The binder covered a patch of the CdiI immunity protein domain-containing protein from Psychrobacter where aromatic side chains from strands, helices and a loop lay together, bordered by loops carrying acidic residues.

Target sequence: MSVFSTSYITSPEEGDECISFDYSEFAGRGFIKLLEEAILDPYPEIFNKIIDSKCVEFFPYHEFYRLDRNEIKLVIKKIDEYLIKNTADSKAEVYAKDIWEKGLRTELIKNYLSN

Starting minibinder, 64 residues: SLESVREYKDRLQRENPGLSADEIARMLKDQAIRLFEENAGDGKANNRIFIELRNAVREVLHAA

Here is the predicted structure of the unmutated complex.
Amino acid sequence: MSVFSTSYITSPEEGDECISFDYSEFAGRGFIKLLEEAILDPYPEIFNKIIDSKCVEFFPYHEFYRLDRNEIKLVIKKIDEYLIKNTADSKAEVYAKDIWEKGLRTELIKNYLSN
Amino acid sequence: SLESVREYKDRLQRENPGLSADEIARMLKDQAIRLFEENAGDGKANNRIFIELRNAVREVLHAA
């Protein structure tokens, strides 16, 4: 039985004002793998703010609200570079690419970079 | 009606002092799944369930 996965753009503590995207567990874990491949080596501290390694087995949440503006810029740059260089072949990789391209990237820019 | 994830955590720890952090975290995940199923189609309730699960599991695993 699957638990939903969520990208939190803003803090879940904001209640109704929280901006987030929900996914299937399969898709959300696919995006975690994309993050590992794009971010973990160059920026392990940033990766570990987004993904809580102790807890990830139990909830696959992507906690972008823990990053500052400069860290968000780096994440966007690295994911964009990764997707240019790498073809999404597996079902999980296609879902992860769709997560990024069909809303998440735009909302991160809107919420963190438009000021 | 089902206990919240927070209420369930408190009861588990009170009634089962010998459970490991991993066992508690797995049981909390299972309770959250039951709550998601009970609240299917209610996005605000689902957000609250996610928040409670996140906080409860982090509390248990980071304390261990």
């Amino acid at each position: 039985m699957s638990v939903f996965s969520t990208s939190y753009i803003t803090s879940p503590e904001e209640g109704d004002e929280c901006i987030s995207f929900d996914y299937s567990e399969f898709a959300g874990r696919g995006f975690i793998k994309l993050l590992e491949e794009a971010i973990l080596d160059p920026y392990p501290e940033i990766f570990n703010k987004i993904i809580d390694s102790k807890c990830v087995e139990f909830f696959p949440y992507h906690e972008f609200y823990r990053l500052d503006r400069n860290e968000i810029k780096l994440v966007i740059k690295k994911i964009d570079e990764y997707l240019i260089k790498n073809t999404a072949d597996s079902k999980a990789e296609v879902y992860a690419k769709d997560i990024w391209e069909k809303g998440l990237r735009t909302e991160l820019i809107k919420n963190y970079l438009s000021n | 009606s089902l206990e919240s994830v927070r209420e369930y955590k408190d009861r588990l720890q009170r009634e089962n002092p010998g459970l490991s952090a991993d066992e508690i975290a797995r049981m909390l995940k299972d309770q959250a799944i039951r709550l998601f199923e009970e609240n299917a189609g209610d996005g605000k309730a689902n957000n609250r369930i996610f928040i409670e699960l996140r906080n409860a599991v982090r509390e248990v695993l980071h304390a261990a």

The binder's second helix lay against target V3 and F58, while its third ran from target P12 and D16, past F59 and Y61, to D52 and C55. All structures and all effects of sequence changes were inferred by computation, not measured. Each mutant was made from, and compared with, the baseline, meaning the best design up to that point.

## N46L and H62Y

The N46L/H62Y mutant's predicted engagement with the target intensified. Binder H62, at the end of the third helix, had hydrogen-bonded to target D52 and rested against K54. The larger tyrosine kept both contacts and also packed against D52. Binder position 46 made no consistent contact as either residue, although neighbouring N47 gained a hydrogen bond to the backbone of target G15. This mutant could not separate the two replacements, and both entered the baseline.

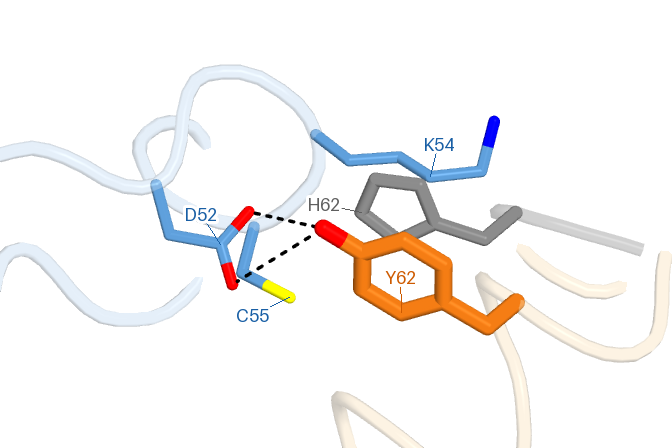
Binder H62Y beside target D52, K54 and C55, with the old side chain gray, the new one orange and target residues blue. Dashes in these pictures mark polar contacts in a single prediction; a bond that most other predictions lack is treated as absent in the text.

## D22E and I51V

After D22E and I51V, the binder was predicted to bind far more loosely. Binder D22 had leaned on target F58, which glutamate only grazed. Binder I51 had reached target P12 and G15, whereas the smaller valine kept only P12. Lost packing at either position may have been responsible, and the baseline stood.

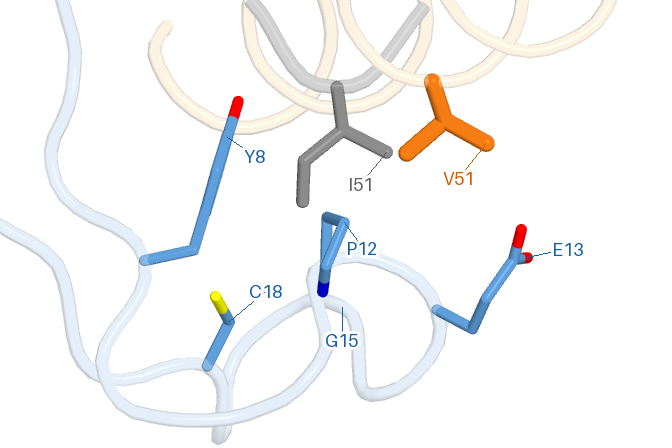
Binder I51V near target Y8, P12 and G15.

## R58K

Following R58K, the complex showed impaired binding in the prediction. Binder R58 had formed a salt bridge with target D52 and lain against C55. Lysine stayed on C55 but lost the bridge. Positive charge alone therefore seemed insufficient, perhaps because pairing with the aspartate needed arginine's longer reach and broad guanidinium group. Arginine was retained.

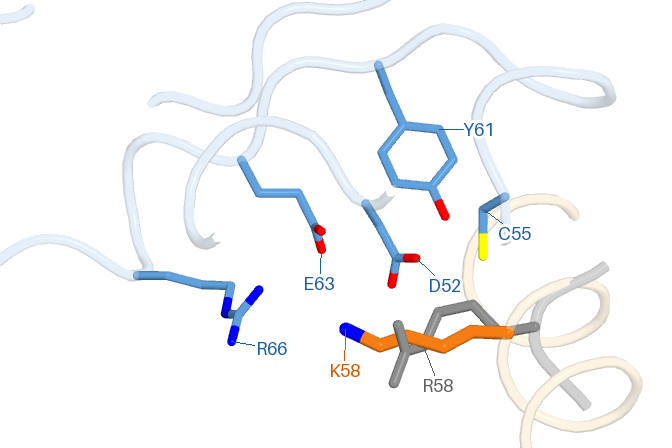
Binder R58K with target D52, C55 and R66.

## I51L and R58M

Modelled engagement faded sharply for the I51L/R58M mutant. Methionine at binder position 58 touched target D52 and C55 but, being neutral, could form no salt bridge. Leucine at binder position 51, branched differently from isoleucine, met target E13 in place of P12 and G15. The bond from binder N47 to the target backbone also disappeared. Both replacements may have contributed, and neither was kept.

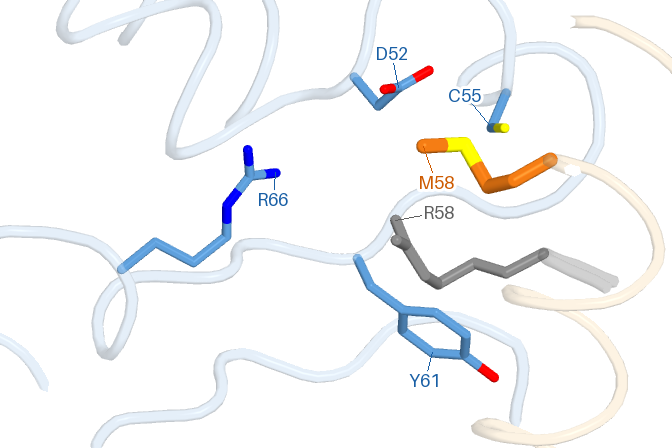
Binder R58M with target D52, C55 and Y61.

## F36L

After F36L, the binder was expected to bind tighter. Binder F36, on the second helix, had only brushed target F4, while leucine settled against it. Binder K29 also gained contact with F4, though it left target S2 and F58. A smaller, more pliable hydrophobic side chain probably fitted beside the target ring more easily. L36 joined the baseline.

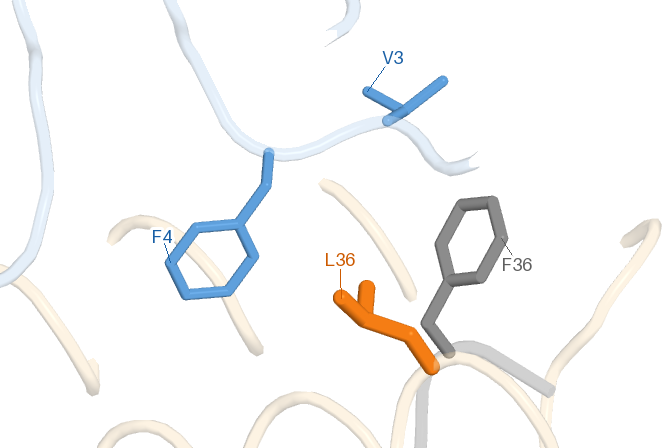
Binder F36L next to target V3 and F4.

## D22T and V57I

Following D22T and V57I, the complex showed improved computed binding. Each position kept its partner, binder 22 on target F58 and binder 57 on target C55, and binder K29 returned to target F58. Isoleucine's extra carbon may have filled the space more fully, but the contacts did not establish a cause. Both replacements were carried forward.

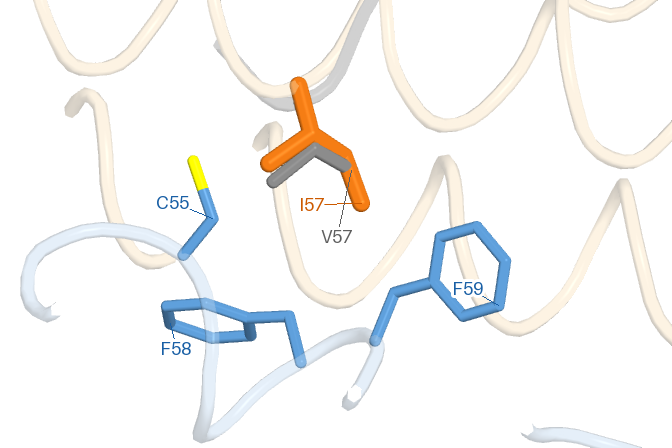
Binder V57I among target C55, F58 and F59.

## F50L and I51P

The F50L/I51P mutant's predicted engagement faded. Binder F50 had spanned target V3, F4, D22 and F59, of which leucine reached only F4 and F59. Proline at binder position 51 held target P12 but gave up Y8 and G15. Lacking a backbone amide hydrogen, it may also have strained the third helix. The effects could not be separated, and the pair was dropped.

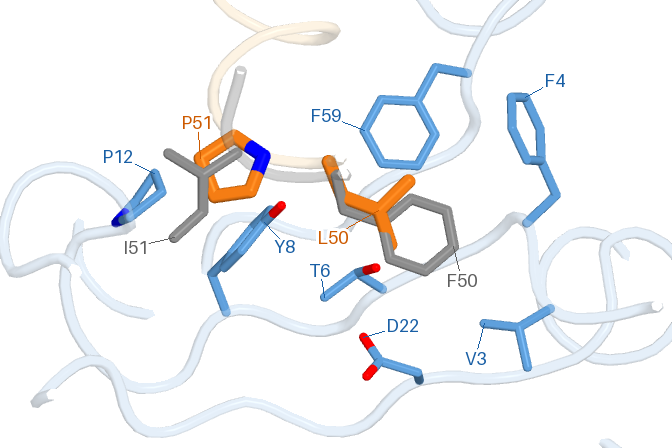
Binder F50L and I51P with target V3, F4, Y8, P12, D22 and F59.

## Y62H

After Y62H, the binder was predicted to bind as before. The restored histidine kept the hydrogen bond to target D52 and the contact with K54, giving up tyrosine's extra packing on D52. Either ring apparently served, which hinted that N46L mattered in the first mutant, although the surrounding sequence had since changed. The baseline kept Y62.

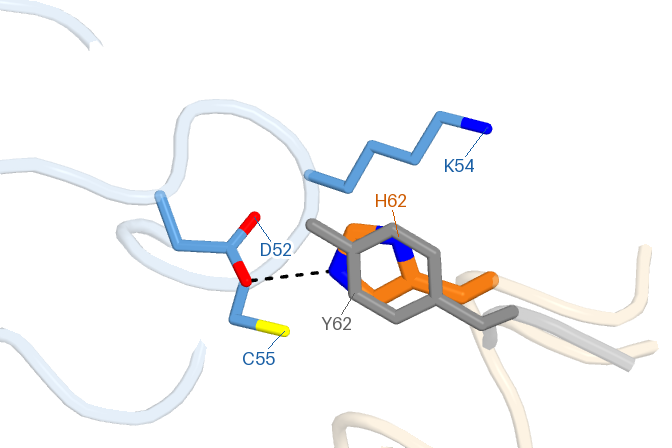
Binder Y62H beside target D52, K54 and C55.

## R54I

Following R54I, modelled binding was essentially unchanged. Binder R54 had made a salt bridge with target E63 and a hydrogen bond to Y65. Isoleucine lost these and the contact with target P12, yet still lay against Y8, F59 and Y61. Covering those aromatic rings may have been the position's main contribution, since polar bonds must repay the cost of shedding water. R54 stayed.

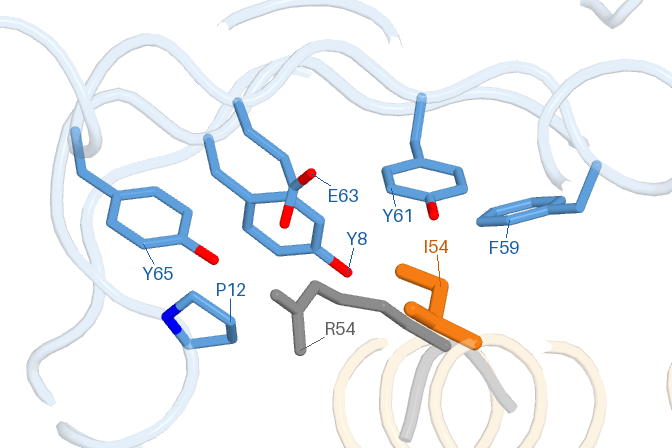
Binder R54I with target Y8, F59, Y61, E63 and Y65.

## R26F

The R26F mutant's computed engagement remained steady. Binder R26 had made only glancing contact with target F58, and phenylalanine packed against it. The added contact brought no evident benefit, possibly because other binder residues already covered much of that ring. The replacement was not adopted.

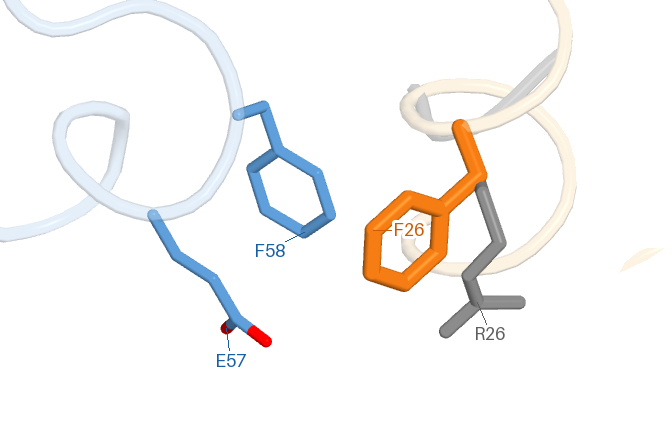
Binder R26F near target E57 and F58.

## L61E and Y62Q

After L61E and Y62Q, the binder was expected to bind much more loosely. Binder L61 had covered target C55 and F58, and binder Y62 had engaged target D52 and K54. The mutant could not be placed reliably on the target, so its contacts were unknown. A carboxylate on that nonpolar patch was a plausible cause, though losing the ring at position 62 may also have mattered. The baseline was unchanged.

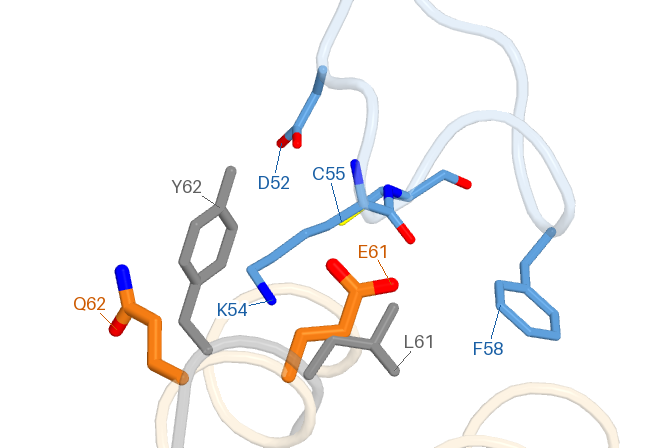
Binder L61E and Y62Q, superimposed on the baseline's pose, with target D52, K54, C55 and F58.

## N16S and T22D

Following N16S and T22D, the complex showed about the same predicted binding. Binder position 16, in a loop, had no lasting target contact before or after, and aspartate at binder position 22 rested on target F58 as threonine had. This suggested that V57I supplied the earlier gain from D22T/V57I. The baseline kept N16 and T22.

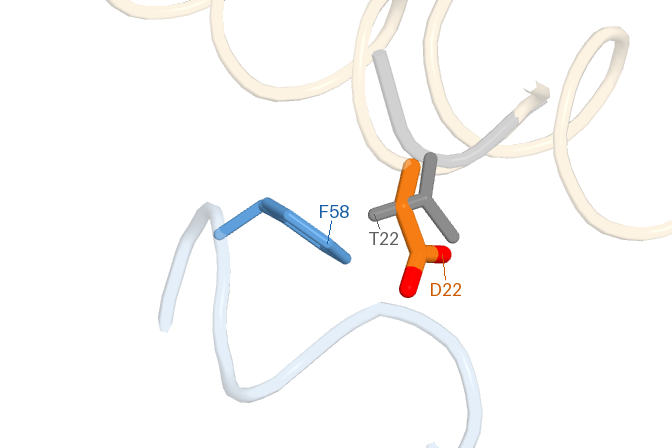
Binder T22D beside target F58.

## I57L

Predicted engagement intensified for the I57L mutant. Binder I57 had contacted target C55, whereas leucine met F58, and binder L61 gained contact with target K54. Because the two side chains are equal in size, shape probably made the difference: leucine branches farther from the backbone and also suits a helix better. L57 entered the baseline.

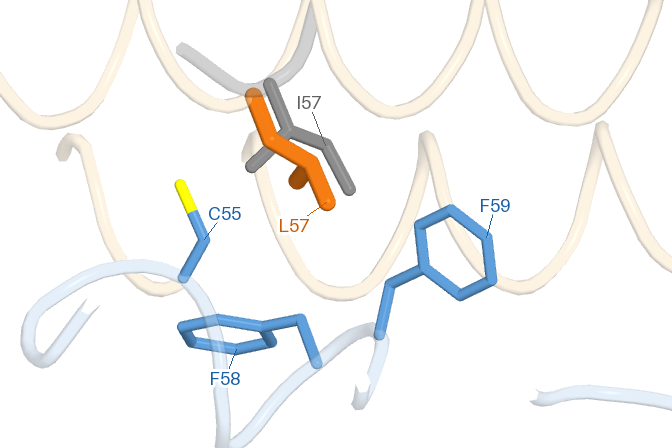
Binder I57L among target C55, F58 and F59.

## L57W

After L57W, the binder was modelled as binding far more loosely. Where leucine had met target F58, tryptophan touched C55, F58, F59 and Y61, but the binder shifted on the target, and its K29 and I33 came away from target F4. Binder K29 also lost its salt bridge with target E25. The indole was probably too bulky to fit without displacing other contacts, and leucine stayed.

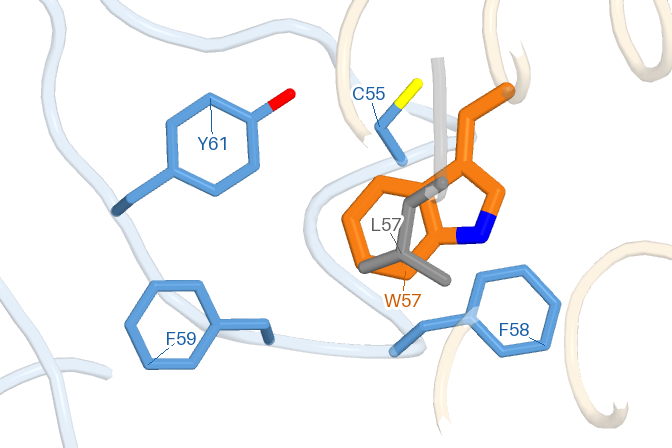
Binder L57W with target C55, F58, F59 and Y61.

## E37Q

Following E37Q, computed binding was much the same. Binder E37, on the second helix, had scarcely reached target M1, and glutamine made no consistent contact. The charge seemed to matter little at this edge of the interface. E37 was retained.

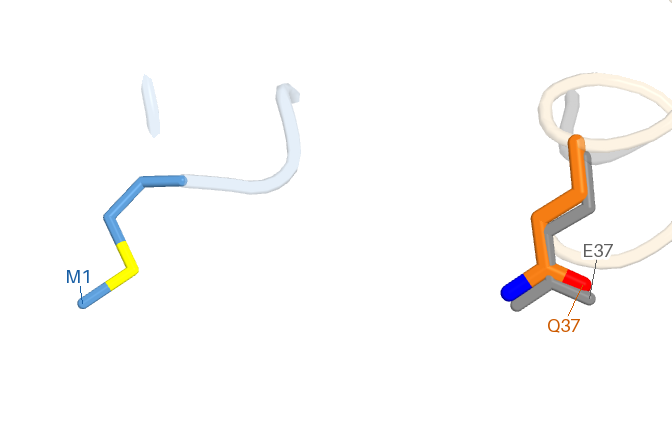
Binder E37Q near target M1.

## A40E

The A40E mutant's predicted engagement held steady. Binder A40, in the loop between the contacting helices, had skimmed target M1, while glutamate found no regular partner and presumably faced solvent. The baseline kept alanine.

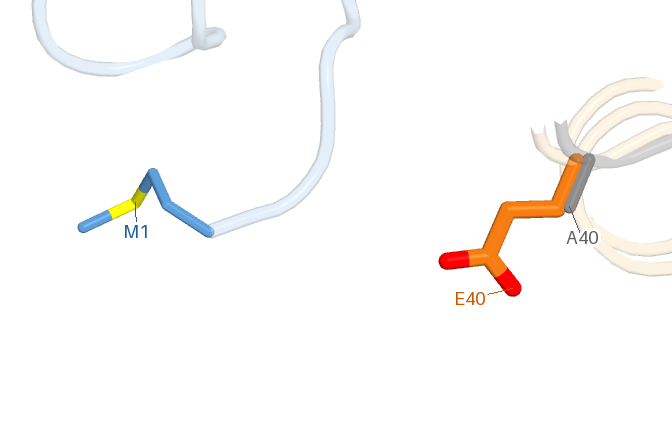
Binder A40E near target M1.

## The best design and the target's preferences

The best design was the I57L mutant, which differed from the start by D22T, F36L, N46L, V57L and H62Y. Its predicted binding was far better than the starting design's, and its interface was modelled with confidence.

Final sequence: SLESVREYKDRLQRENPGLSATEIARMLKDQAIRLLEENAGDGKALNRIFIELRNALREVLYAA

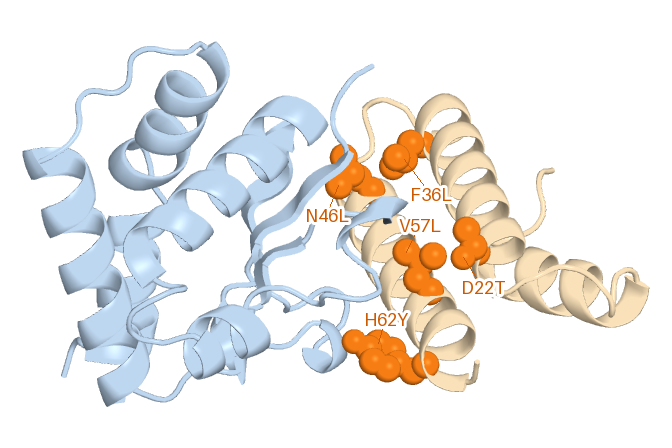
The whole final complex, with the target pale blue, the binder pale orange and side chains that differ from the start as orange spheres.

The predictions favored hydrophobic side chains of the right shape over the target's aromatic patch, most clearly binder L36 against target F4 and binder L57 against target F58. They also supported keeping binder F50 over target F4 and F59, binder I51 by target P12 and G15, and binder L61 on target C55 and F58, although these were changed only in double mutants. Evidence for binder L46, which finally lay against target D22, was likewise indirect.

Among polar contacts, the predictions favored arginine at binder position 58, paired with target D52, while tyrosine or histidine at position 62 could bond to that same aspartate. Binder position 54 accepted arginine or isoleucine, and the replacements at 16, 26, 37 and 40 made little difference. The changes to avoid were lysine at 58, tryptophan at 57, and combinations that trimmed or reshaped the side chains at 50 and 51 or put a negative charge at 61.